The target is the UPF0235 protein A3F75_12855 from Betaproteobacteria.

Target sequence: MLSWYQTGGDGVTIHVHAQPGARRTEVIGLHGDCVKLRLASPPVDGKANACLIEFLARRLGVKRSQVTITRGTGSRRKTVFVAVARLQPAVLLEQEDEQA

Starting nanobody, numbered sequentially along its chain: QVQLQESGGGLVQAGGSLRLSCAASGRTSGILVTGWFRQAPGKEREFVAAILRINDNTNYADSVKGRFTISRDNAKNTVYLQMNSLKPEDTAVYYCAALVRVAPGQYSEYWGQGTQVTVSS

Here is the predicted structure of the unmutated complex.
């Protein structure tokens, strides 16, 4: 099993490797046991974290308040909790225009 | 439905090489990621390597980095695992697995039957 996310009763934990400083925010693949993203933000923790939360909320179809960085706020490797019990994180591996 | 067929396993001496193949058939356009897993007797199945369809990015378990290479043939719906510098510890049944979008918002995981790799000293 690929281990970049784990499901629990209250939601889904997603392991993220974030690269700030990109022109656009996008999923670029798997990196170790995490999903790798480029972020369209300066490499400043507050701005990068806000960019990550906004992107995940949009892509996963959830509210920003449901997305919490629970570990790694000052690190490229972050642990994110999404408070939606039946979330399907695999949508992150699709091209954005292939989501339906 | 997606069907996965592994091949290329066998007996090889330590330090040797093998190439495993995972041929996919059926509704393969929905494959998002294909990976290799292995299970040694008495142990839990463990991740070996994966390749993402959208950008061919690869991921490896630490125990195989630098020795194994995963690749994909664009035309053949086939993913390969090149295994070099094999060690007795690599002895296991190797499984191919794919995560597939089977309908909008619906995902399924498909597995092959496995192929035995035995590395002798």
């Amino acid at each position: 099993m690929l281990s970049w996310y784990q499901t629990g009763g209250d939601g889904v934990t997603i392991h993220v490797h974030a690269q700030p400083g990109a022109r656009r925010t996008e999923v670029i693949g798997l990196h170790g046991d995490c999903v790798k993203l480029r972020l369209a933000s300066p490499p400043v923790d507050g701005k990068a974290n806000a960019c990550l939360i906004e992107f995940l909320a949009r892509r996963l179809g959830v509210k920003r308040s449901q997305v919490t960085i629970t570990r790694g706020t000052g690190s490229r490797r972050k642990t994110v909790f999404v408070a939606v019990a039946r979330l399907q994180p695999a949508v992150l591996l699709e091209q954005e225009d292939e989501q339906a | 439905q997606v069907q996965l067929q592994e091949s290329g396993g066998g007996l090889v001496q330590a330090g040797g090489s093998l190439r495993l193949s995972c041929a996919a058939s059926g509704r393969t356009s929905g494959i998002l990621v294909t990976g290799w897993f292995r299970q040694a007797p008495g142990k839990e199945r463990e991740f070996v390597a994966a390749i993402l369809r959208i950008n061919d990015n690869t991921n490896y378990a630490d125990s195989v980095k630098g020795r194994f290479t995963i690749s994909r043939d664009n035309a053949k719906n086939t993913v390969y695992l090149q295994m070099n510098s094999l060690k007795p510890e690599d002895t296991a049944v190797y499984y191919c697995a794919a995560l597939v979008r089977v309908a909008p918002g619906q995902y399924s995981e498909y597995w092959g039957q496995g192929t035995q790799v035995t590395v002798s000293s």

All structures and outcomes here are a model's predictions, plausible but not verified by measurement.

Trial 1 makes P104F in the binder's CDR3, where the proline has no lasting contact with the target. Predicted binding is essentially unchanged, and the starting nanobody remains the working design. The phenylalanine finds no partner either, which probably explains the indifference.

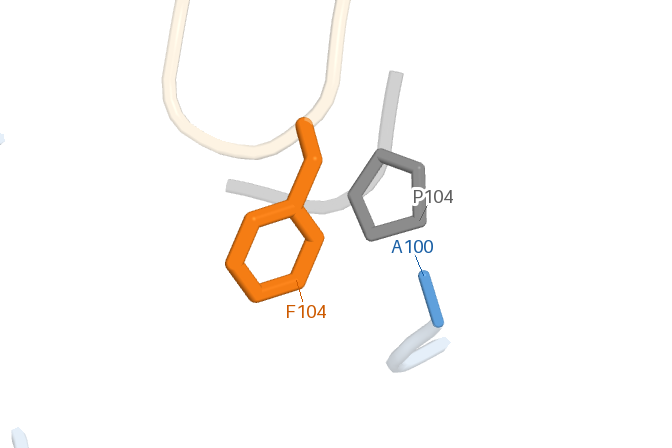
P104F near target A100, with the old side chain gray, the new one orange and the target blue. Each close-up shows one of several predicted models, with close polar atoms joined by dashes; the text goes by what most predictions agree on, which may be fewer bonds.

Trial 2 combines L32F in CDR1 with I54T and N55G in CDR2. L32 rests against target L93 and E94, I54 meets target Q95, and N55 grazes target V27 and I28. The variant is a poorer predicted binder and is dropped. It cannot be placed reliably on the target, so contacts offer no explanation.

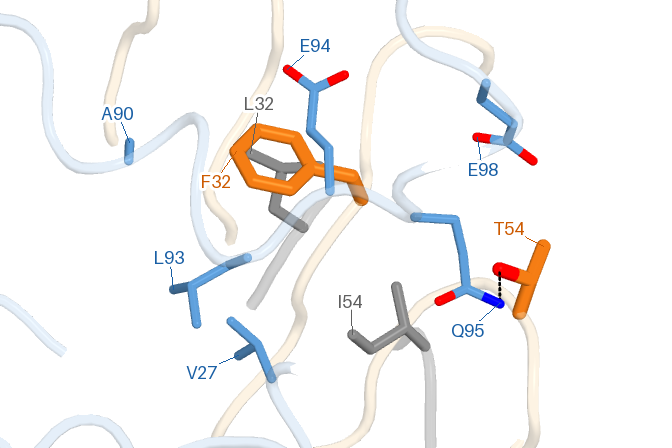
L32F and I54T, with target V27, L93, E94 and Q95.

Trial 3 joins L32K to the CDR3 substitutions G105M and Q106S. L32 lies on target L93 and E94, while target Q88 is hydrogen-bonded to the G105 backbone and brushed by Q106. Computed binding goes down, and none is kept. The binding geometry is uncertain, and no single substitution can be blamed.

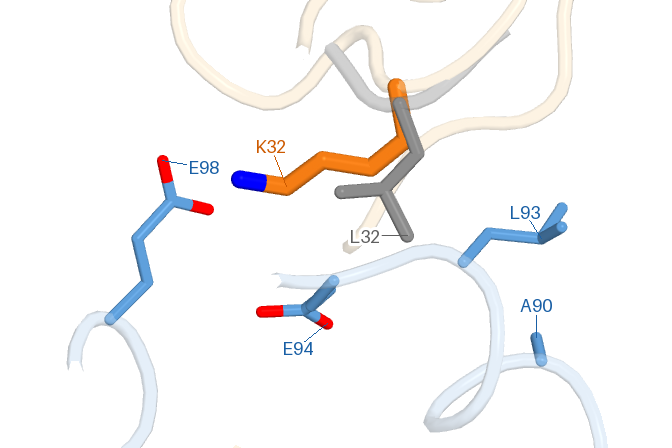
L32K beside target A90, L93, E94 and E98.

Trial 4 makes I54W, P104R and G105Y. I54 touches target Q95, P104 is free of the target, and the G105 backbone bonds to target Q88. The set is computed to be favorable and enters the working design. W54 keeps the Q95 contact and hydrogen-bonds to the target L93 backbone. R104 has no steady partner, and Y105 only skims Q88. The indole, with its broad face and NH donor, is a plausible contributor, but its effect is not isolated.

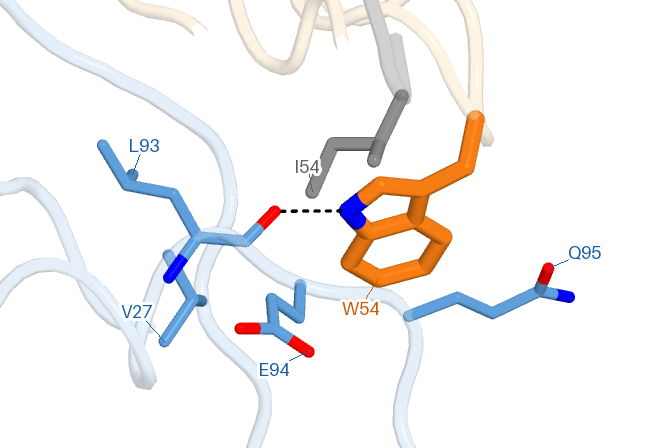
I54W with target V27, L93, E94 and Q95.

Trial 5 makes N57L in CDR2, where the asparagine lies against target I28 and hydrogen-bonds to its backbone. Predicted binding is stronger, and L57 is carried forward. Leucine gives up the hydrogen bond but stays on I28, and binder E109 gains contact with target L2. Nonpolar packing against the isoleucine appears to be worth more than the polar bond.

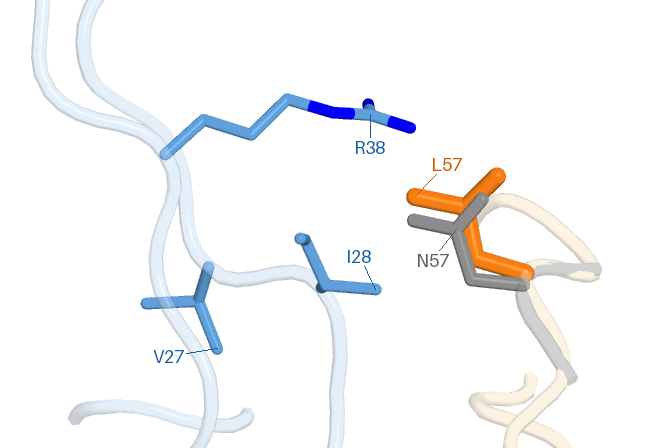
N57L beside target V27, I28 and R38.

Trial 6 combines T34V, V102E and Y107M. T34 and V102 have no stable target contacts, whereas Y107, in CDR3, lies across target Q88, A90 and E94 and hydrogen-bonds to E94. Computed binding goes down sharply, so the working design stands. No dependable arrangement of the complex emerges. Loss of the tyrosine is a natural suspect, although this trial cannot separate the substitutions.

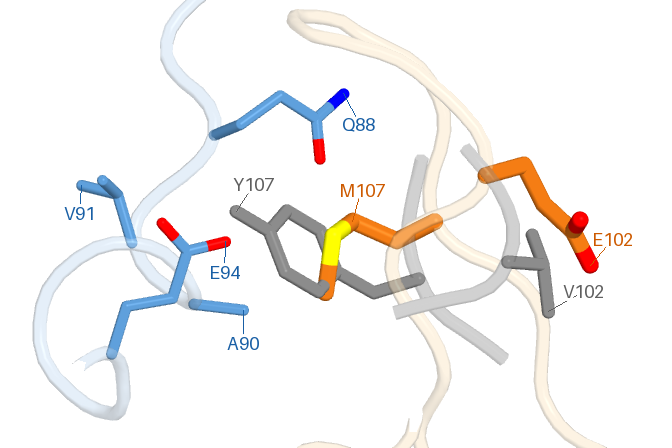
Y107M and V102E, with target Q88, A90, V91 and E94.

Trial 7 makes T34V, A50T and Y107M. T34 is out of contact, A50 in CDR2 just reaches target L30, and Y107 spans target Q88, A90 and E94. The variant is far inferior by the score and is discarded. T50 hydrogen-bonds to the target L30 backbone, but M107 settles against target W4, Y5, P89 and A90, with no bond to E94. Binder N59 also loses target L30 and H31, suggesting a disturbance that spreads beyond CDR3.

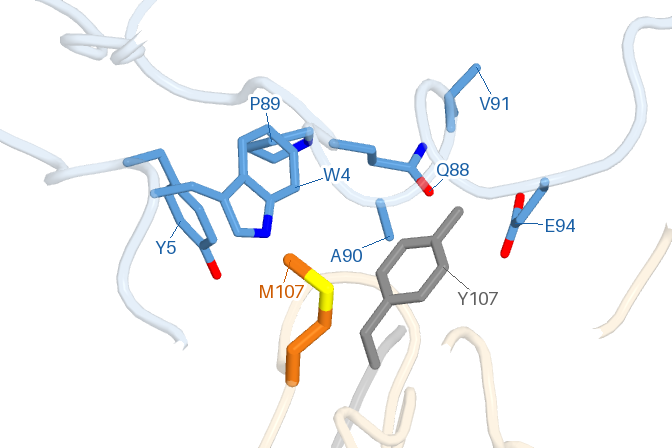
Y107M among target W4, Y5, Q88, P89, A90 and E94.

Trial 8 tests V102E alone, at a CDR3 position with no persistent partner. Computed binding holds about level, and the substitution is not adopted. The glutamate also stays clear of the target, and the reshuffled contacts around target M1 and L2 seem to matter little.

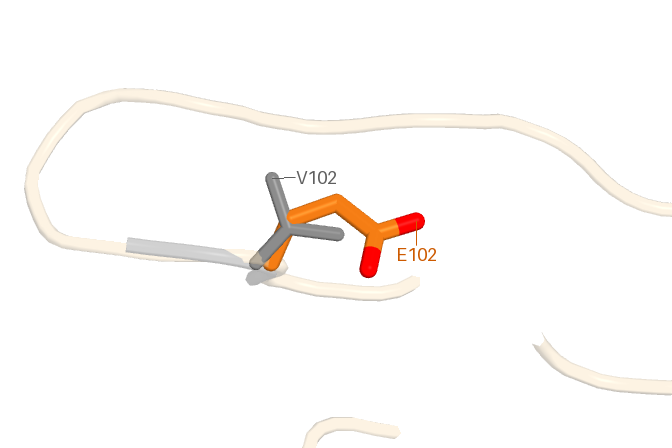
V102E, with no target residue near enough to draw.

Trial 9 pairs A50T with Y107M, replacing the alanine near target L30 and the tyrosine bonded to target E94. The pair is computed to be unfavorable and is set aside. T50 again bonds to the L30 backbone, and M107 again turns toward target W4 and Y5. The new bond apparently cannot make up for the tyrosine. The drop is smaller than in trial 7, which also had T34V, for reasons the contacts leave unclear.

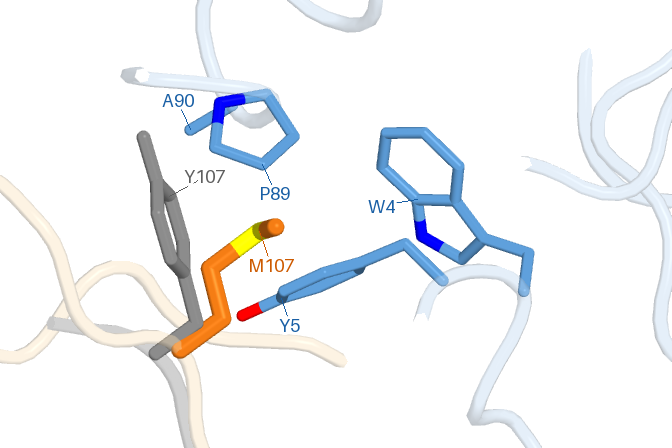
Y107M with target W4, Y5, P89 and A90, the old binder overlaid on the new pose.

Trial 10 makes N59V and Y107K. N59 sits against target L30 and H31, and Y107 against target Q88, A90 and E94. Predicted binding is much weaker, and neither is retained. The model finds no convincing placement. Lysine could in principle pair with E94, but it lacks the flat ring, and valine removes a polar group; either change could be costly.

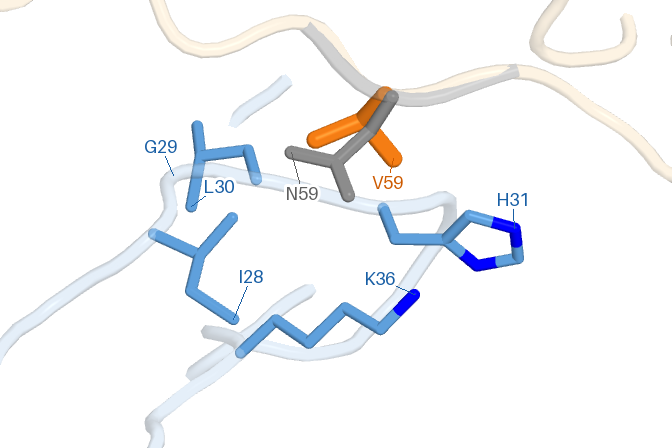
N59V with target I28 to H31 and K36, the variant overlaid on the earlier design's pose.

Trial 11 combines A50T and V102E. A50 lightly touches target L30, and V102 has no regular contact. This variant is a better predicted binder and becomes the working design. T50 hydrogen-bonds to the L30 backbone, while E102 remains unengaged. Binder L52 gains target V27, and binder Y105 and Y107 reach target V91, although some contacts with target M1 and L2 lapse. Since V102E alone is neutral, the gain probably depends on threonine, whose hydroxyl makes a bond that alanine's methyl cannot.

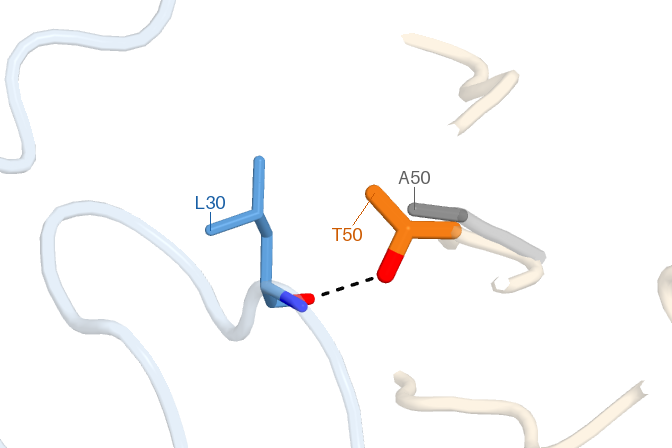
A50T next to target L30.

Trial 12 makes Y107M by itself. The tyrosine now covers target Q88, A90, V91 and E94, still hydrogen-bonding to E94. Predicted binding is weaker, so Y107 stays. Methionine once more lies on target W4, Y5, P89 and A90, and binder V33 and L52 lose target L93. With the substitution isolated, it seems that the rigid ring and its hydroxyl help seat the surrounding interface in a way a flexible nonpolar chain does not.

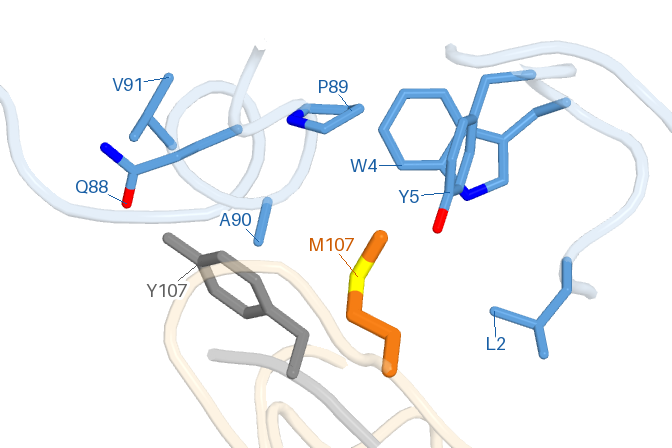
Y107M with target W4, Y5, Q88, P89, A90 and V91.

Trial 13 makes W54H, where the tryptophan leans on target Q95. The result is inferior by the score and is not kept. Histidine still meets Q95, but binder Y107 loses target V91 and binder W111 loses target M1. The smaller, more polar ring may offer a less useful packing surface.

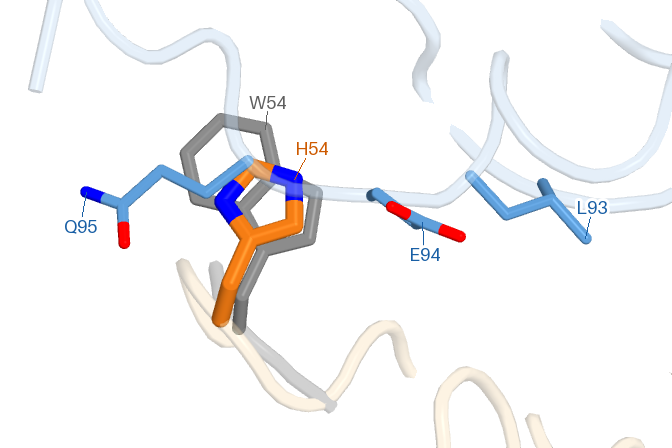
W54H beside target L93, E94 and Q95.

Trial 14 makes W54S, replacing the same tryptophan on target Q95. This is a far poorer predicted binder, and W54 remains. Serine reaches Q95, yet binder V33 loses target L30 and L93, and binder L52 also loses L93. Merely touching Q95 appears insufficient; nonpolar bulk here may support the neighboring packing.

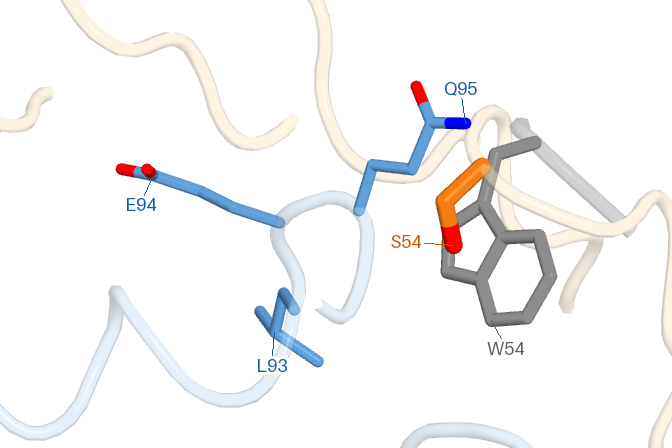
W54S beside target L93, E94 and Q95.

Trial 15 combines T34V, R53L and N59Q. Neither T34 nor R53 holds a target contact, and N59 lies on target L30 and H31. Computed binding goes up, and all three join the working design. Q59 extends along target G29, L30 and H31, hydrogen-bonding to the target I28 backbone and to target K36. V34 only brushes target M1, and L53 stays unengaged. The longer reach of the glutamine amide is the likeliest explanation, though it is never tested alone.

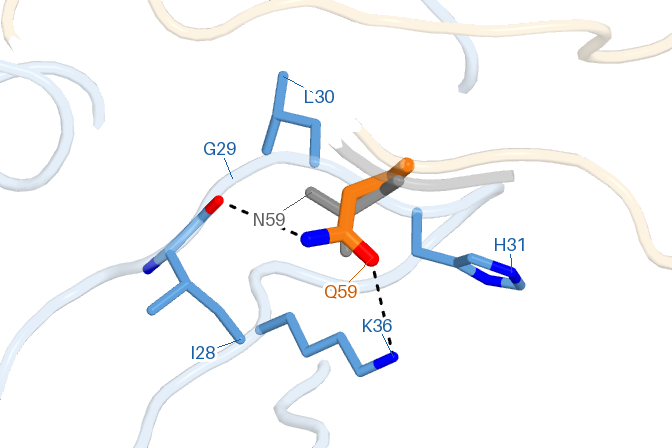
N59Q with target I28, G29, L30, H31 and K36.

Trial 16 makes W54L, with the tryptophan still resting on target Q95. Predicted binding is about the same, and the working design keeps W54. Leucine preserves the Q95 contact, and binder N55 gains a hydrogen bond to the target V27 backbone. Set beside histidine and serine, this suggests that the position needs a sizable hydrophobic side chain, which need not be aromatic.

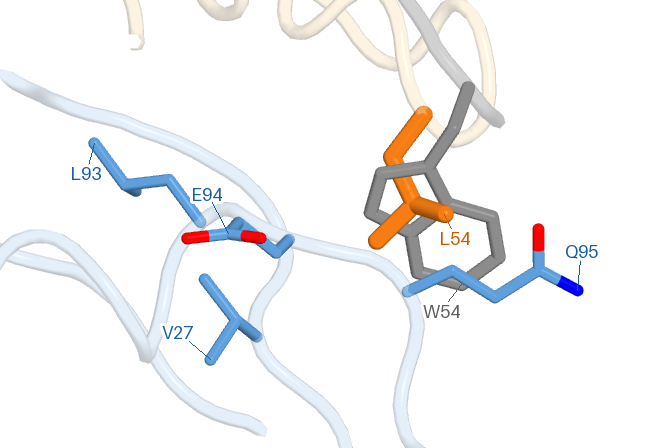
W54L with target V27, L93, E94 and Q95.

Trial 17 pairs L32F with L57M. L32 contacts target L93 and E94, and L57 contacts target I28. The pair is computed to be unfavorable, and both leucines stay. The new residues keep the same partners, but binder V33 loses target L30. A poorer fit of shape is possible, though the contacts do not show which substitution is responsible.

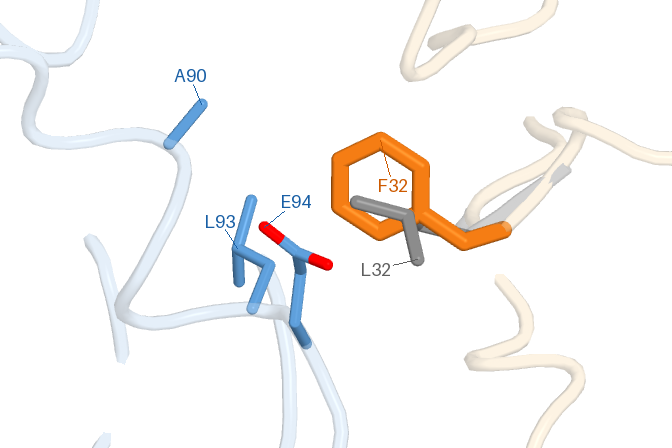
L32F against target A90, L93 and E94.

The best design overall is the one from trial 15, a far better predicted binder than the start, with a confidently modelled interface. It carries T34V, A50T, R53L, I54W, N57L, N59Q, V102E, P104R and G105Y.

Final sequence: QVQLQESGGGLVQAGGSLRLSCAASGRTSGILVVGWFRQAPGKEREFVATILLWNDLTQYADSVKGRFTISRDNAKNTVYLQMNSLKPEDTAVYYCAALVREARYQYSEYWGQGTQVTVSS

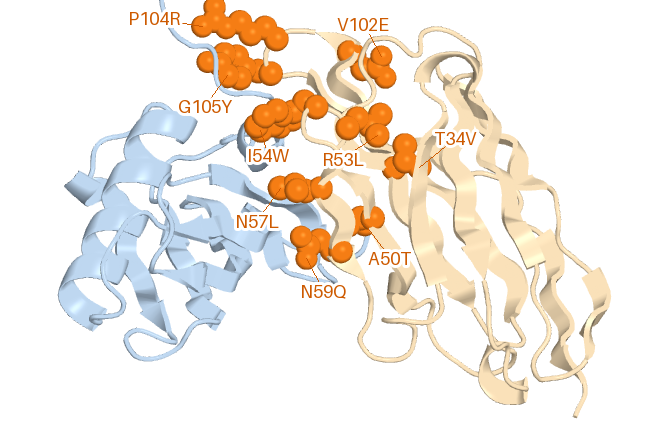
The final complex, with the target pale blue, the binder pale orange and side chains that differ from the start as orange spheres.

Along the target strand from V27 to H31, the predictions favor a CDR2 that mixes nonpolar packing with hydrogen bonds to the backbone. That means leucines at binder positions 52 and 57, a small hydroxyl-bearing threonine at 50, and probably glutamine at 59, long enough to reach target I28 and K36.

Across target Q88 to Q95, they favor tyrosine at binder position 107 and a large hydrophobic residue, tryptophan or leucine, at 54. The modelled interface also retains binder L32 on target L93 and E94, binder V33 on target L30 and L93, and a salt bridge from binder R101 to target E94. Binder F37, E109 and W111 cover the target's N-terminus, and binder F47 and Y60 meet target H31, although none of these supporting residues is tested singly.

The single substitutions at binder positions 102 and 104 make little computed difference. The predictions argue against replacing Y107 or putting a smaller polar residue at 54 and, less firmly because it only changes in combinations, against replacing L32.